Engineer: The target is the FimD/PapC C-terminal domain-containing protein from Escherichia coli, possibly just one domain of it: FKPLASRAGKDLNVIISDANGHFPPLGADVRQAEGGVSVGMVGENGHAWLSGVDENQQFTVHWGDQKTCAIHLPEHLEDVTKRLILPCH

The starting binder is this nanobody, numbered sequentially rather than by an antibody scheme: QVQLVESGGGSAQPGGSLRLSCAVSGSGFDIDIMGWFRQAPGKQRELVARIIVENGETNYADSVKGRFTISRDNGWNTVYLQSNSLKPEDSAVYYCNVLVYDLRSGSTKEYWGQGTQVTVSS

The predicted pose of the binder on its target:
């Protein structure tokens, strides 16, 4: 058992969706692009809480067998006032 | 609590135009994404266009780029799809789609309009 929080970072409320307007399925895992550490899980309608994240970081969203897409946090998070919409490519 | 009222569908000739509207009413939520999907007989529902409310970014299906324009009225929670240079292959039921954040429950919810038929004669 490992606590998720212990990094210098922020917690973000995000919506993850692809270019076709579809969401990753419920339970998809959001991982750091480097090291693969899980930072959150996709809930209903692309909604996810990401923990311990920071500006400009890249993540991969994983589900099923070998299905992934990539997301990128913006350079400046101080401009984020509500849910952050993240395209997943 | 969220209600969507669609209008603007109907018939057009090839090369014609239609403007679809979807008014979103209710309280206790923030609208995060507004858009349009369409479904032709025997096909899967597909994204046509969407707009991210916070920053105005748009996304279009390749088949409509340069011909369709999505926009919104900031004051009235209404989204529009200006559909120009219509082709017979644009014939479909068009659905308004909104993704909201329910302020009371803290959850993201998706809503769909009843659909409006667009028919472009062949």

What does the site look like?

Analyst: The target offers Asn13, Ile15, Ser17, Asp18, Glu44, His47, Leu84 and Ile85 on strands, and Ala19, Asn20, Gly21, Phe23, Asn45, Lys82 and Arg83 in loops. Every structure and binding effect we discuss is computed, not measured. Each round makes one mutation in the template, the best design so far, and is judged against it.

Engineer: True or false: E110F, in CDR3, makes the nanobody a weaker binder.

Analyst: True, it is predicted to be much weaker. Glu110 only grazes the target's Phe23 and Asn45, yet with phenylalanine there is no reliable model of the complex. Such light contacts don't explain so large a loss.

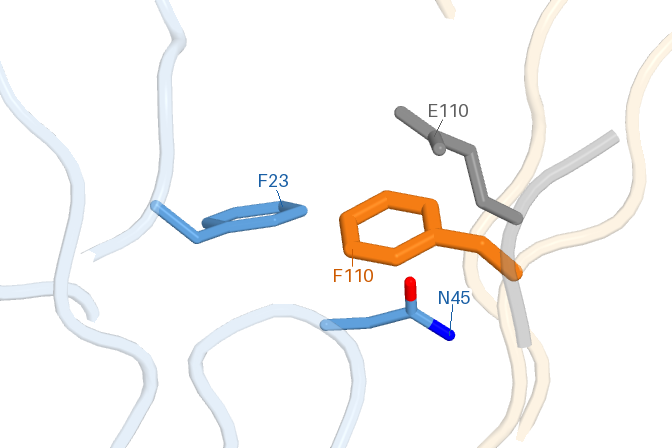
E110F near the target's Phe23 and Asn45, with the old side chain gray, the new one orange and target residues blue. Only one of the repeated predictions is pictured each time, with dashes for its possible hydrogen bonds; the description keeps to bonds found in a majority of the models.

Engineer: Can E54N, in CDR2, be regarded as beneficial?

Analyst: No, it is predicted to be inconsequential. Glu54 brushes the target's Arg83, while asparagine hydrogen-bonds to that residue's backbone. The new bond may just offset the loss of a negative charge near a basic loop. The template keeps Glu54.

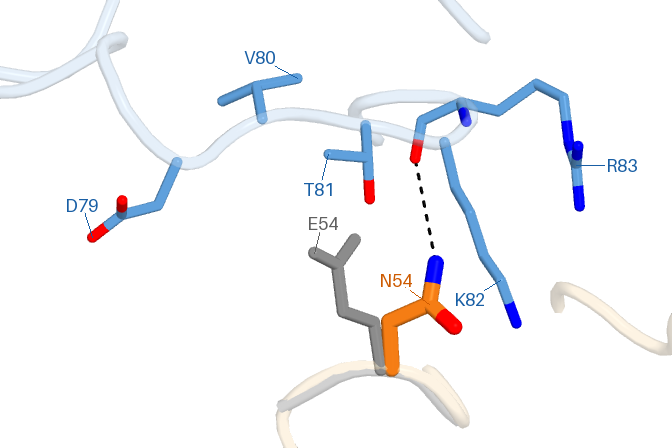
E54N beside the target's Thr81, Lys82 and Arg83.

Engineer: Does the Y101L variant, changed in CDR3, still hold onto the target as well as before?

Analyst: No, its predicted hold is far poorer. Tyr101 rests against the target's Arg83, and with leucine the binder finds no convincing placement. A flat aromatic ring pairs well with arginine, which a branched aliphatic group may be unable to imitate.

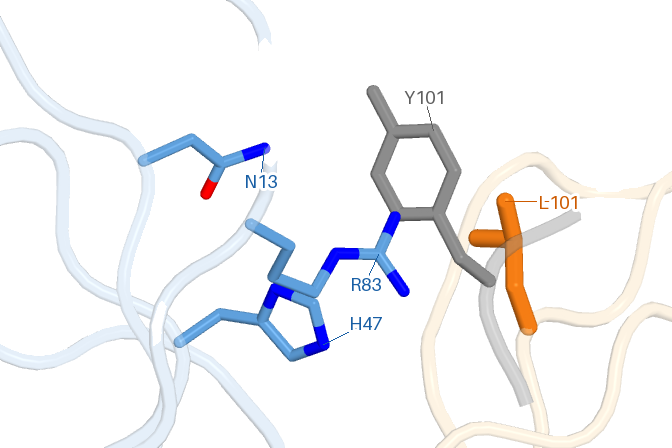
Y101L with the target's Asn13, His47 and Arg83.

Engineer: Would the binder bind better or worse after Y101E?

Analyst: Much worse, by the prediction. Glutamate could in principle form a salt bridge with the target's Arg83, but no dependable complex emerges. Opposite charge apparently cannot replace the packing that tyrosine provides.

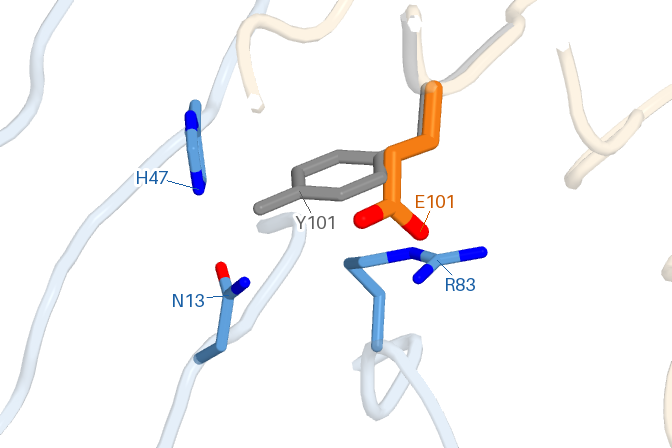
Y101E laid onto the template's pose, with the target's Asn13, His47 and Arg83.

Engineer: Describe the change in predicted affinity resulting from K109R, in CDR3.

Analyst: Predicted affinity holds steady. Lysine and arginine are both long and positive, and each only skims the target's Asn45. The position seems peripheral, and Lys109 stays.

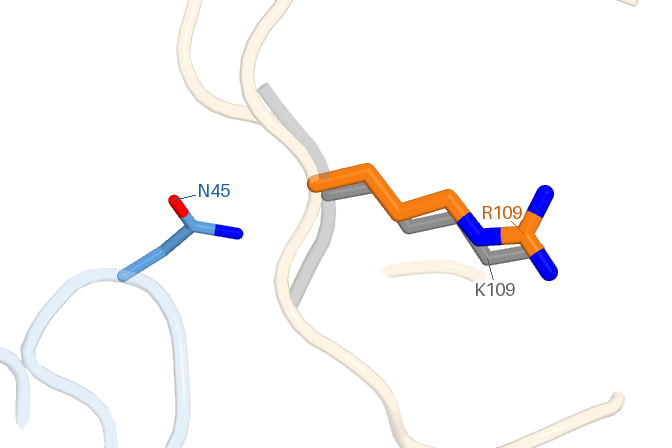
K109R next to the target's Asn45.

Engineer: Explain how D30E, in CDR1, changes binding.

Analyst: It boosts predicted binding, and this variant becomes the template. Asp30 forms salt bridges with the target's Lys82 and Arg83 and also packs against Lys82. Glutamate keeps both bridges, though not the packing. Its extra methylene may let the carboxylate meet those charges at a more comfortable angle, but the contacts alone don't show why it gains.

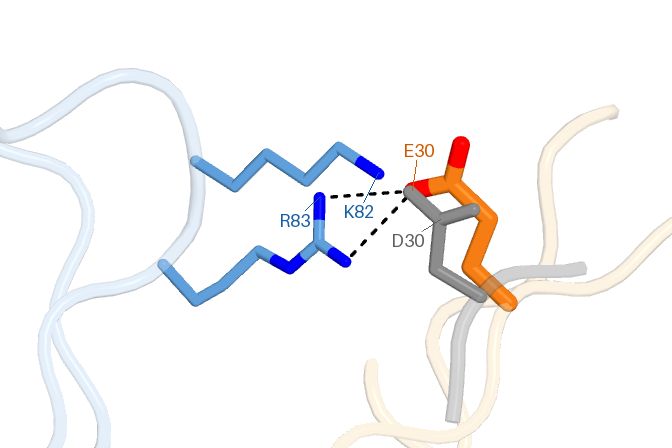
D30E with the target's Lys82 and Arg83.

Engineer: True or false: R50A, in CDR2, weakens binding.

Analyst: True, predicted binding drops sharply. Arg50 hydrogen-bonds to the target's Ser17, and the alanine variant yields no trustworthy pose. A methyl group has neither the reach nor the hydrogen-bond donors, so this probably removes a polar anchor.

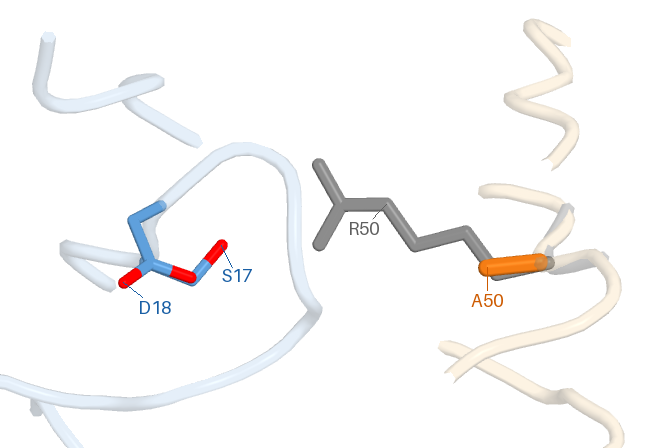
R50A laid onto the template's pose, with the target's Ser17 and Asp18.

Engineer: Can I33P, in CDR1, be regarded as beneficial for engaging the target?

Analyst: No, it is predicted to be severely detrimental. Ile33 makes a hydrophobic contact with the target's Ile85, whereas with proline the complex cannot be modelled with confidence. Proline shortens that reach, restricts the backbone and removes its amide hydrogen, and any of these could be responsible.

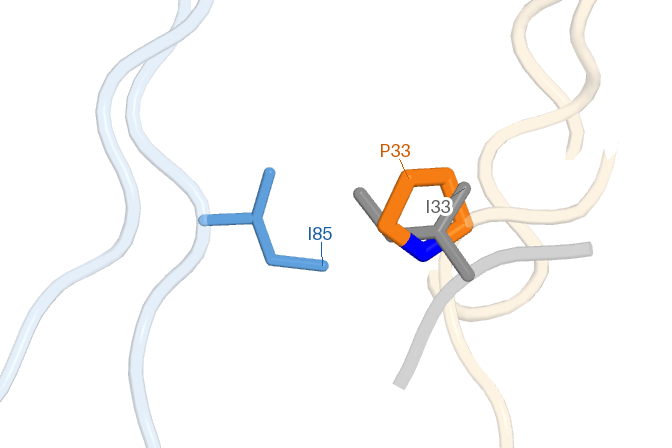
I33P beside the target's Ile85.

Engineer: Does the Y101F variant hold on as well as the template?

Analyst: Yes, about as well in the prediction. Phenylalanine lies against the target's Arg83 just as tyrosine does. Together with the leucine and glutamate results, that suggests the ring matters and the hydroxyl is dispensable. With no clear gain, Tyr101 remains.

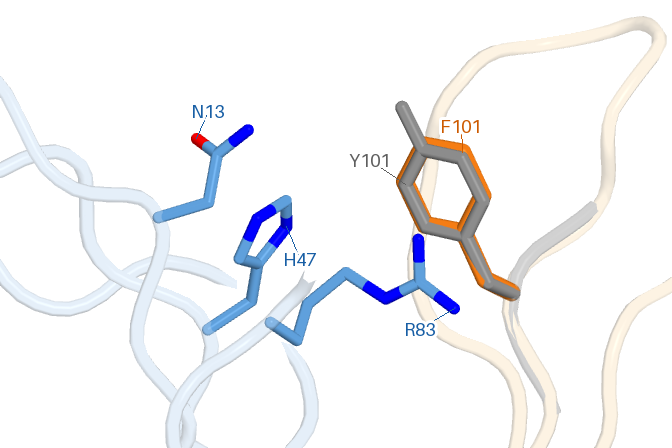
Y101F with the target's Asn13, His47 and Arg83.

Engineer: Would binding be better or worse after Y101N?

Analyst: Far worse, going by the model. Tyrosine's contact with the target's Arg83 gives way to an uncertain pose. Asparagine has a planar amide, but it is small and polar, which again points to a need for a broad aromatic face.

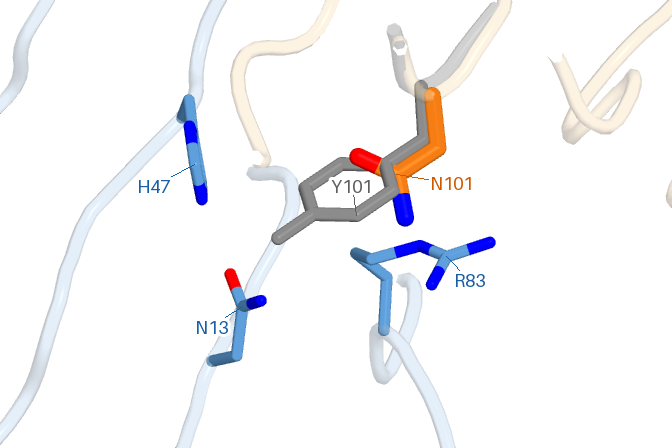
Y101N laid onto the template's pose, with the target's Asn13, His47 and Arg83.

Engineer: What happens to predicted affinity with E110T?

Analyst: Predicted affinity falls steeply. Glu110 makes only glancing contact with the target's Phe23 and Asn45, but threonine leaves the binding mode unresolved. Since a small polar residue and a large aromatic one both fare badly, bulk alone is an unlikely cause. Glutamate may contribute through its charge or by supporting CDR3, though the contacts can't confirm either.

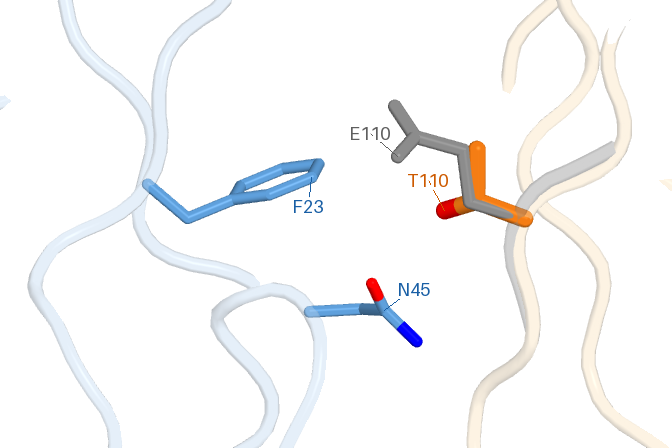
E110T laid onto the template's pose, with the target's Phe23 and Asn45.

Engineer: Briefly, how does E54I change binding?

Analyst: It erodes predicted binding. Glutamate's faint contact with the target's Arg83 is replaced by isoleucine packing against the target's Lys82. Because asparagine is tolerated, the position seems to prefer a polar group, charged or not, beside this exposed loop.

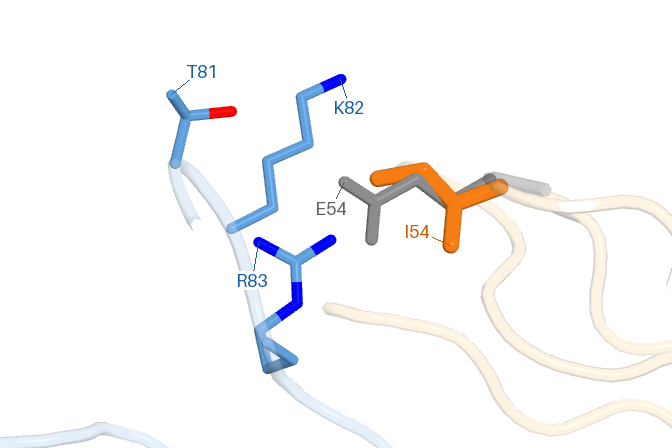
E54I beside the target's Thr81, Lys82 and Arg83.

Engineer: True or false: L99M, in CDR3, makes for a weaker binder.

Analyst: True, and the predicted loss is large. Leu99 nestles against the target's Ile15, Phe23 and Asn45, while methionine gives no credible docked structure. Both are hydrophobic, so shape is the likelier issue: a flexible, unbranched chain may fill the space less well.

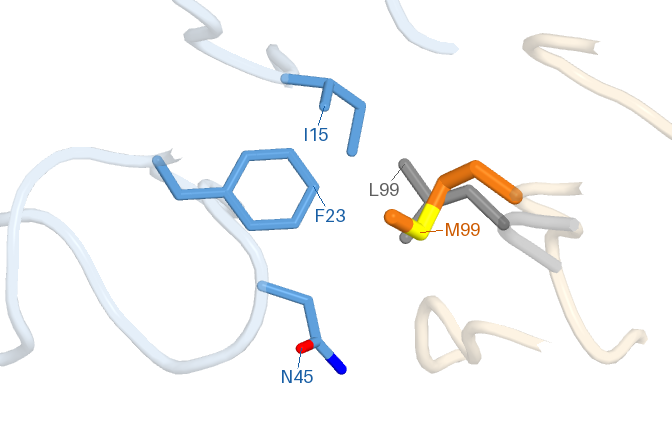
L99M among the target's Ile15, Phe23 and Asn45.

Engineer: Can L99F be counted as beneficial?

Analyst: No, it is computed to be highly detrimental. Leucine's fit against the target's Ile15, Phe23 and Asn45 again gives way to an unreliable model. The rigid ring may be too bulky. With methionine also faring badly, this spot appears to select for leucine's compact, branched shape.

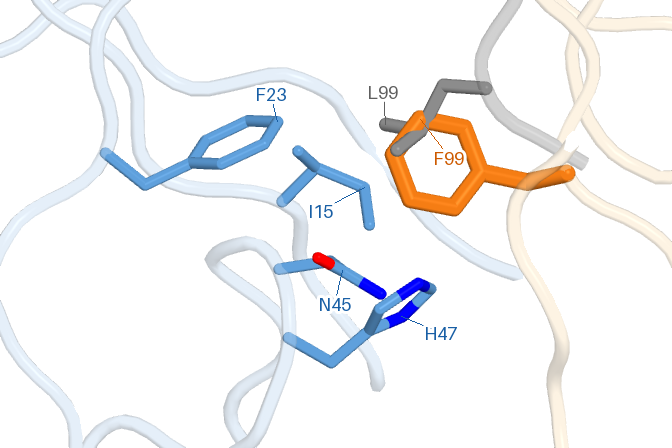
L99F among the target's Ile15, Phe23, Asn45 and His47.

Engineer: Does the I52F variant, changed in CDR2, hold onto the target as well as before?

Analyst: Yes, and even better in the prediction, so Phe52 joins Glu30 in the template. Both isoleucine and phenylalanine contact the target's Ile85, but the ring offers a wider hydrophobic surface. Elsewhere, the binder's Glu30 gains packing with the target's Lys82, its Asp32 reaches the target's Ile15, and its Arg50 adds a hydrogen bond to the target's Asp18 backbone. The binder's Thr108 loses touch with the target's Ile15. The benefit may come partly from this resettling of the interface.

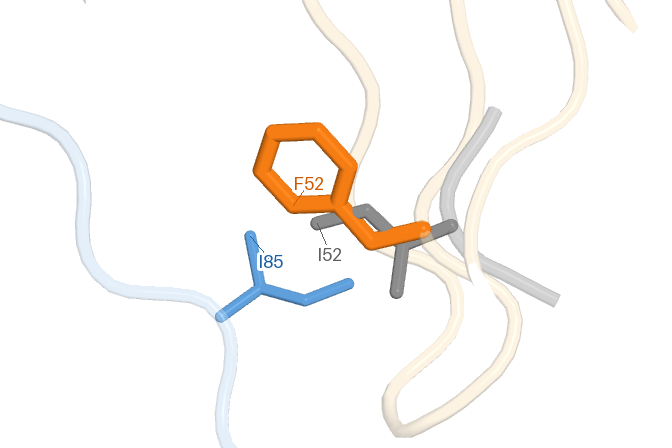
I52F against the target's Ile85.

Engineer: Would the binder bind better or worse after T108V, in CDR3?

Analyst: Better, as modelled, and Val108 enters the template. Thr108 packs against the target's Asn45 and His47 and hydrogen-bonds to His47. Valine swaps the hydroxyl for a methyl, giving up that bond and the Asn45 packing, but it keeps the His47 packing and reaches the target's Ile15. The hydrogen bond from the binder's backbone to Asn45 survives.

The binder's Leu99 also parts from the target's Asn45, and its Tyr101 from the target's His47. Covering the nonpolar Ile15 seems to be worth more than these losses.

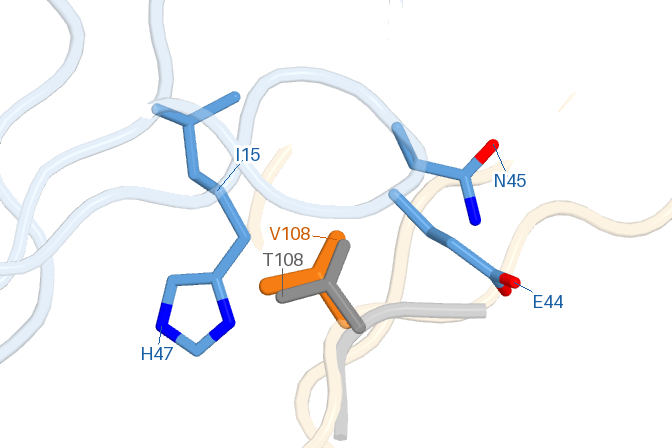
T108V with the target's Ile15, Glu44, Asn45 and His47.

Engineer: Describe the change in predicted affinity resulting from F52W.

Analyst: Predicted affinity falls. Tryptophan keeps phenylalanine's contact with the target's Ile85 and extends to the target's Pro87, but the binder's Leu99 comes away from the target's Ile15. The larger ring may shift the binder, trading a central contact for a marginal one. Phe52 stays.

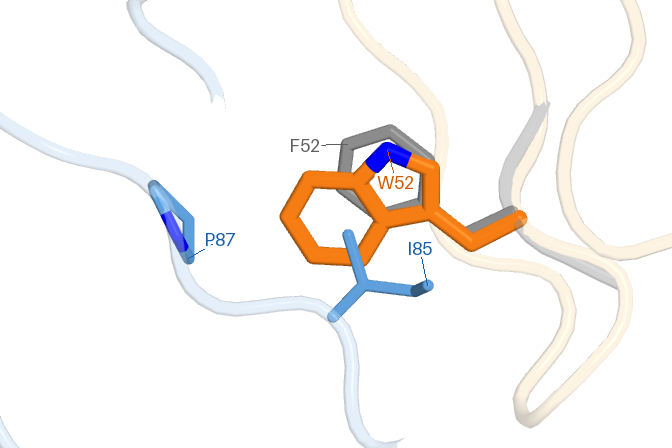
F52W with the target's Ile85 and Pro87.

Engineer: What does E30I do to binding?

Analyst: It badly erodes predicted binding. Glu30 packs against the target's Lys82 and forms salt bridges with both Lys82 and Arg83, while the isoleucine variant has no well-defined pose. Aspartate and glutamate both support the complex, so the negative charge is probably what this basic loop needs.

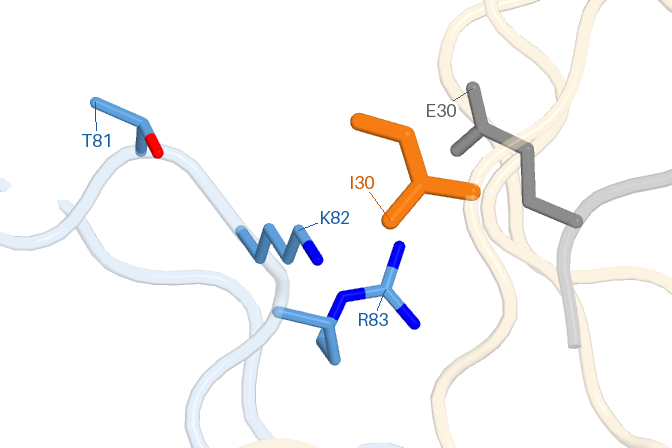
E30I beside the target's Thr81, Lys82 and Arg83.

Engineer: True or false: V108S makes the nanobody a weaker binder.

Analyst: True, it is expected to be weaker. Serine retains the backbone hydrogen bond to the target's Asn45 and the packing with His47, but loses valine's contact with Ile15. The binder's Asp32 also leaves Ile15, although its Leu99 regains Asn45. Valine outperforms both serine and threonine, which suggests a preference for a nonpolar side chain here.

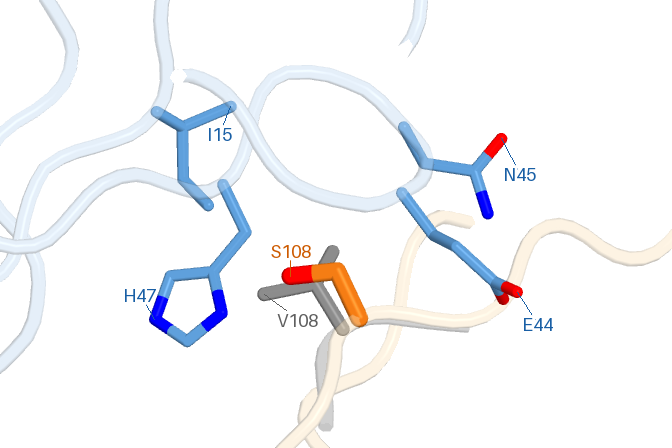
V108S with the target's Ile15, Glu44, Asn45 and His47.

Engineer: Which design comes out best overall?

Analyst: The one carrying D30E, I52F and T108V, which has a confidently modelled interface and is predicted to bind far better than the start: QVQLVESGGGSAQPGGSLRLSCAVSGSGFEIDIMGWFRQAPGKQRELVARIFVENGETNYADSVKGRFTISRDNGWNTVYLQSNSLKPEDSAVYYCNVLVYDLRSGSVKEYWGQGTQVTVSS

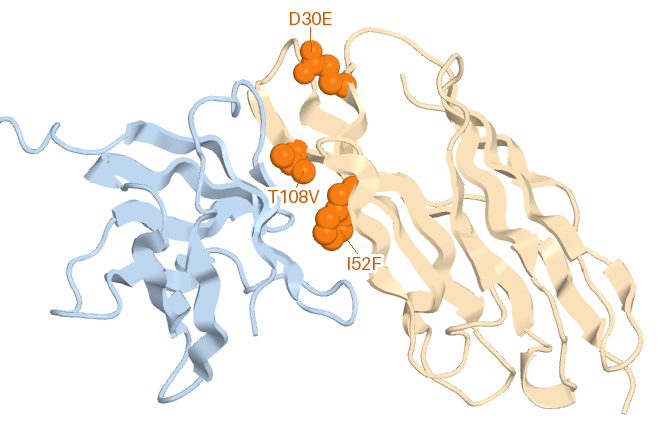
The whole final complex, with the target pale blue, the binder pale orange and the side chains that differ from the start as orange spheres.

Engineer: What does this target want from a binder?

Analyst: At the target's Lys82 and Arg83, the predictions favor an acid at binder position 30, glutamate over aspartate, and an aromatic ring at 101, either tyrosine or phenylalanine. The binder's Asp32 adds a salt bridge to Arg83, though it is never varied.

On the hydrophobic surfaces, they favor closely fitted side chains: binder Leu99 against the target's Ile15 and Phe23, binder Val108 against Ile15 and His47, and binder Ile33 and Phe52 against Ile85. They also favor keeping the binder's Arg50 for its hydrogen bonds to the target's Ser17 and Asp18, a polar residue at 54, and Glu110 despite its sparse contacts. Position 109 accepts lysine or arginine.

They argue against removing the charge at 30 or 110, the ring at 101 or the long side chain at 50. They also disfavor proline at 33, tryptophan at 52, isoleucine at 54, methionine or phenylalanine at 99, and serine at 108.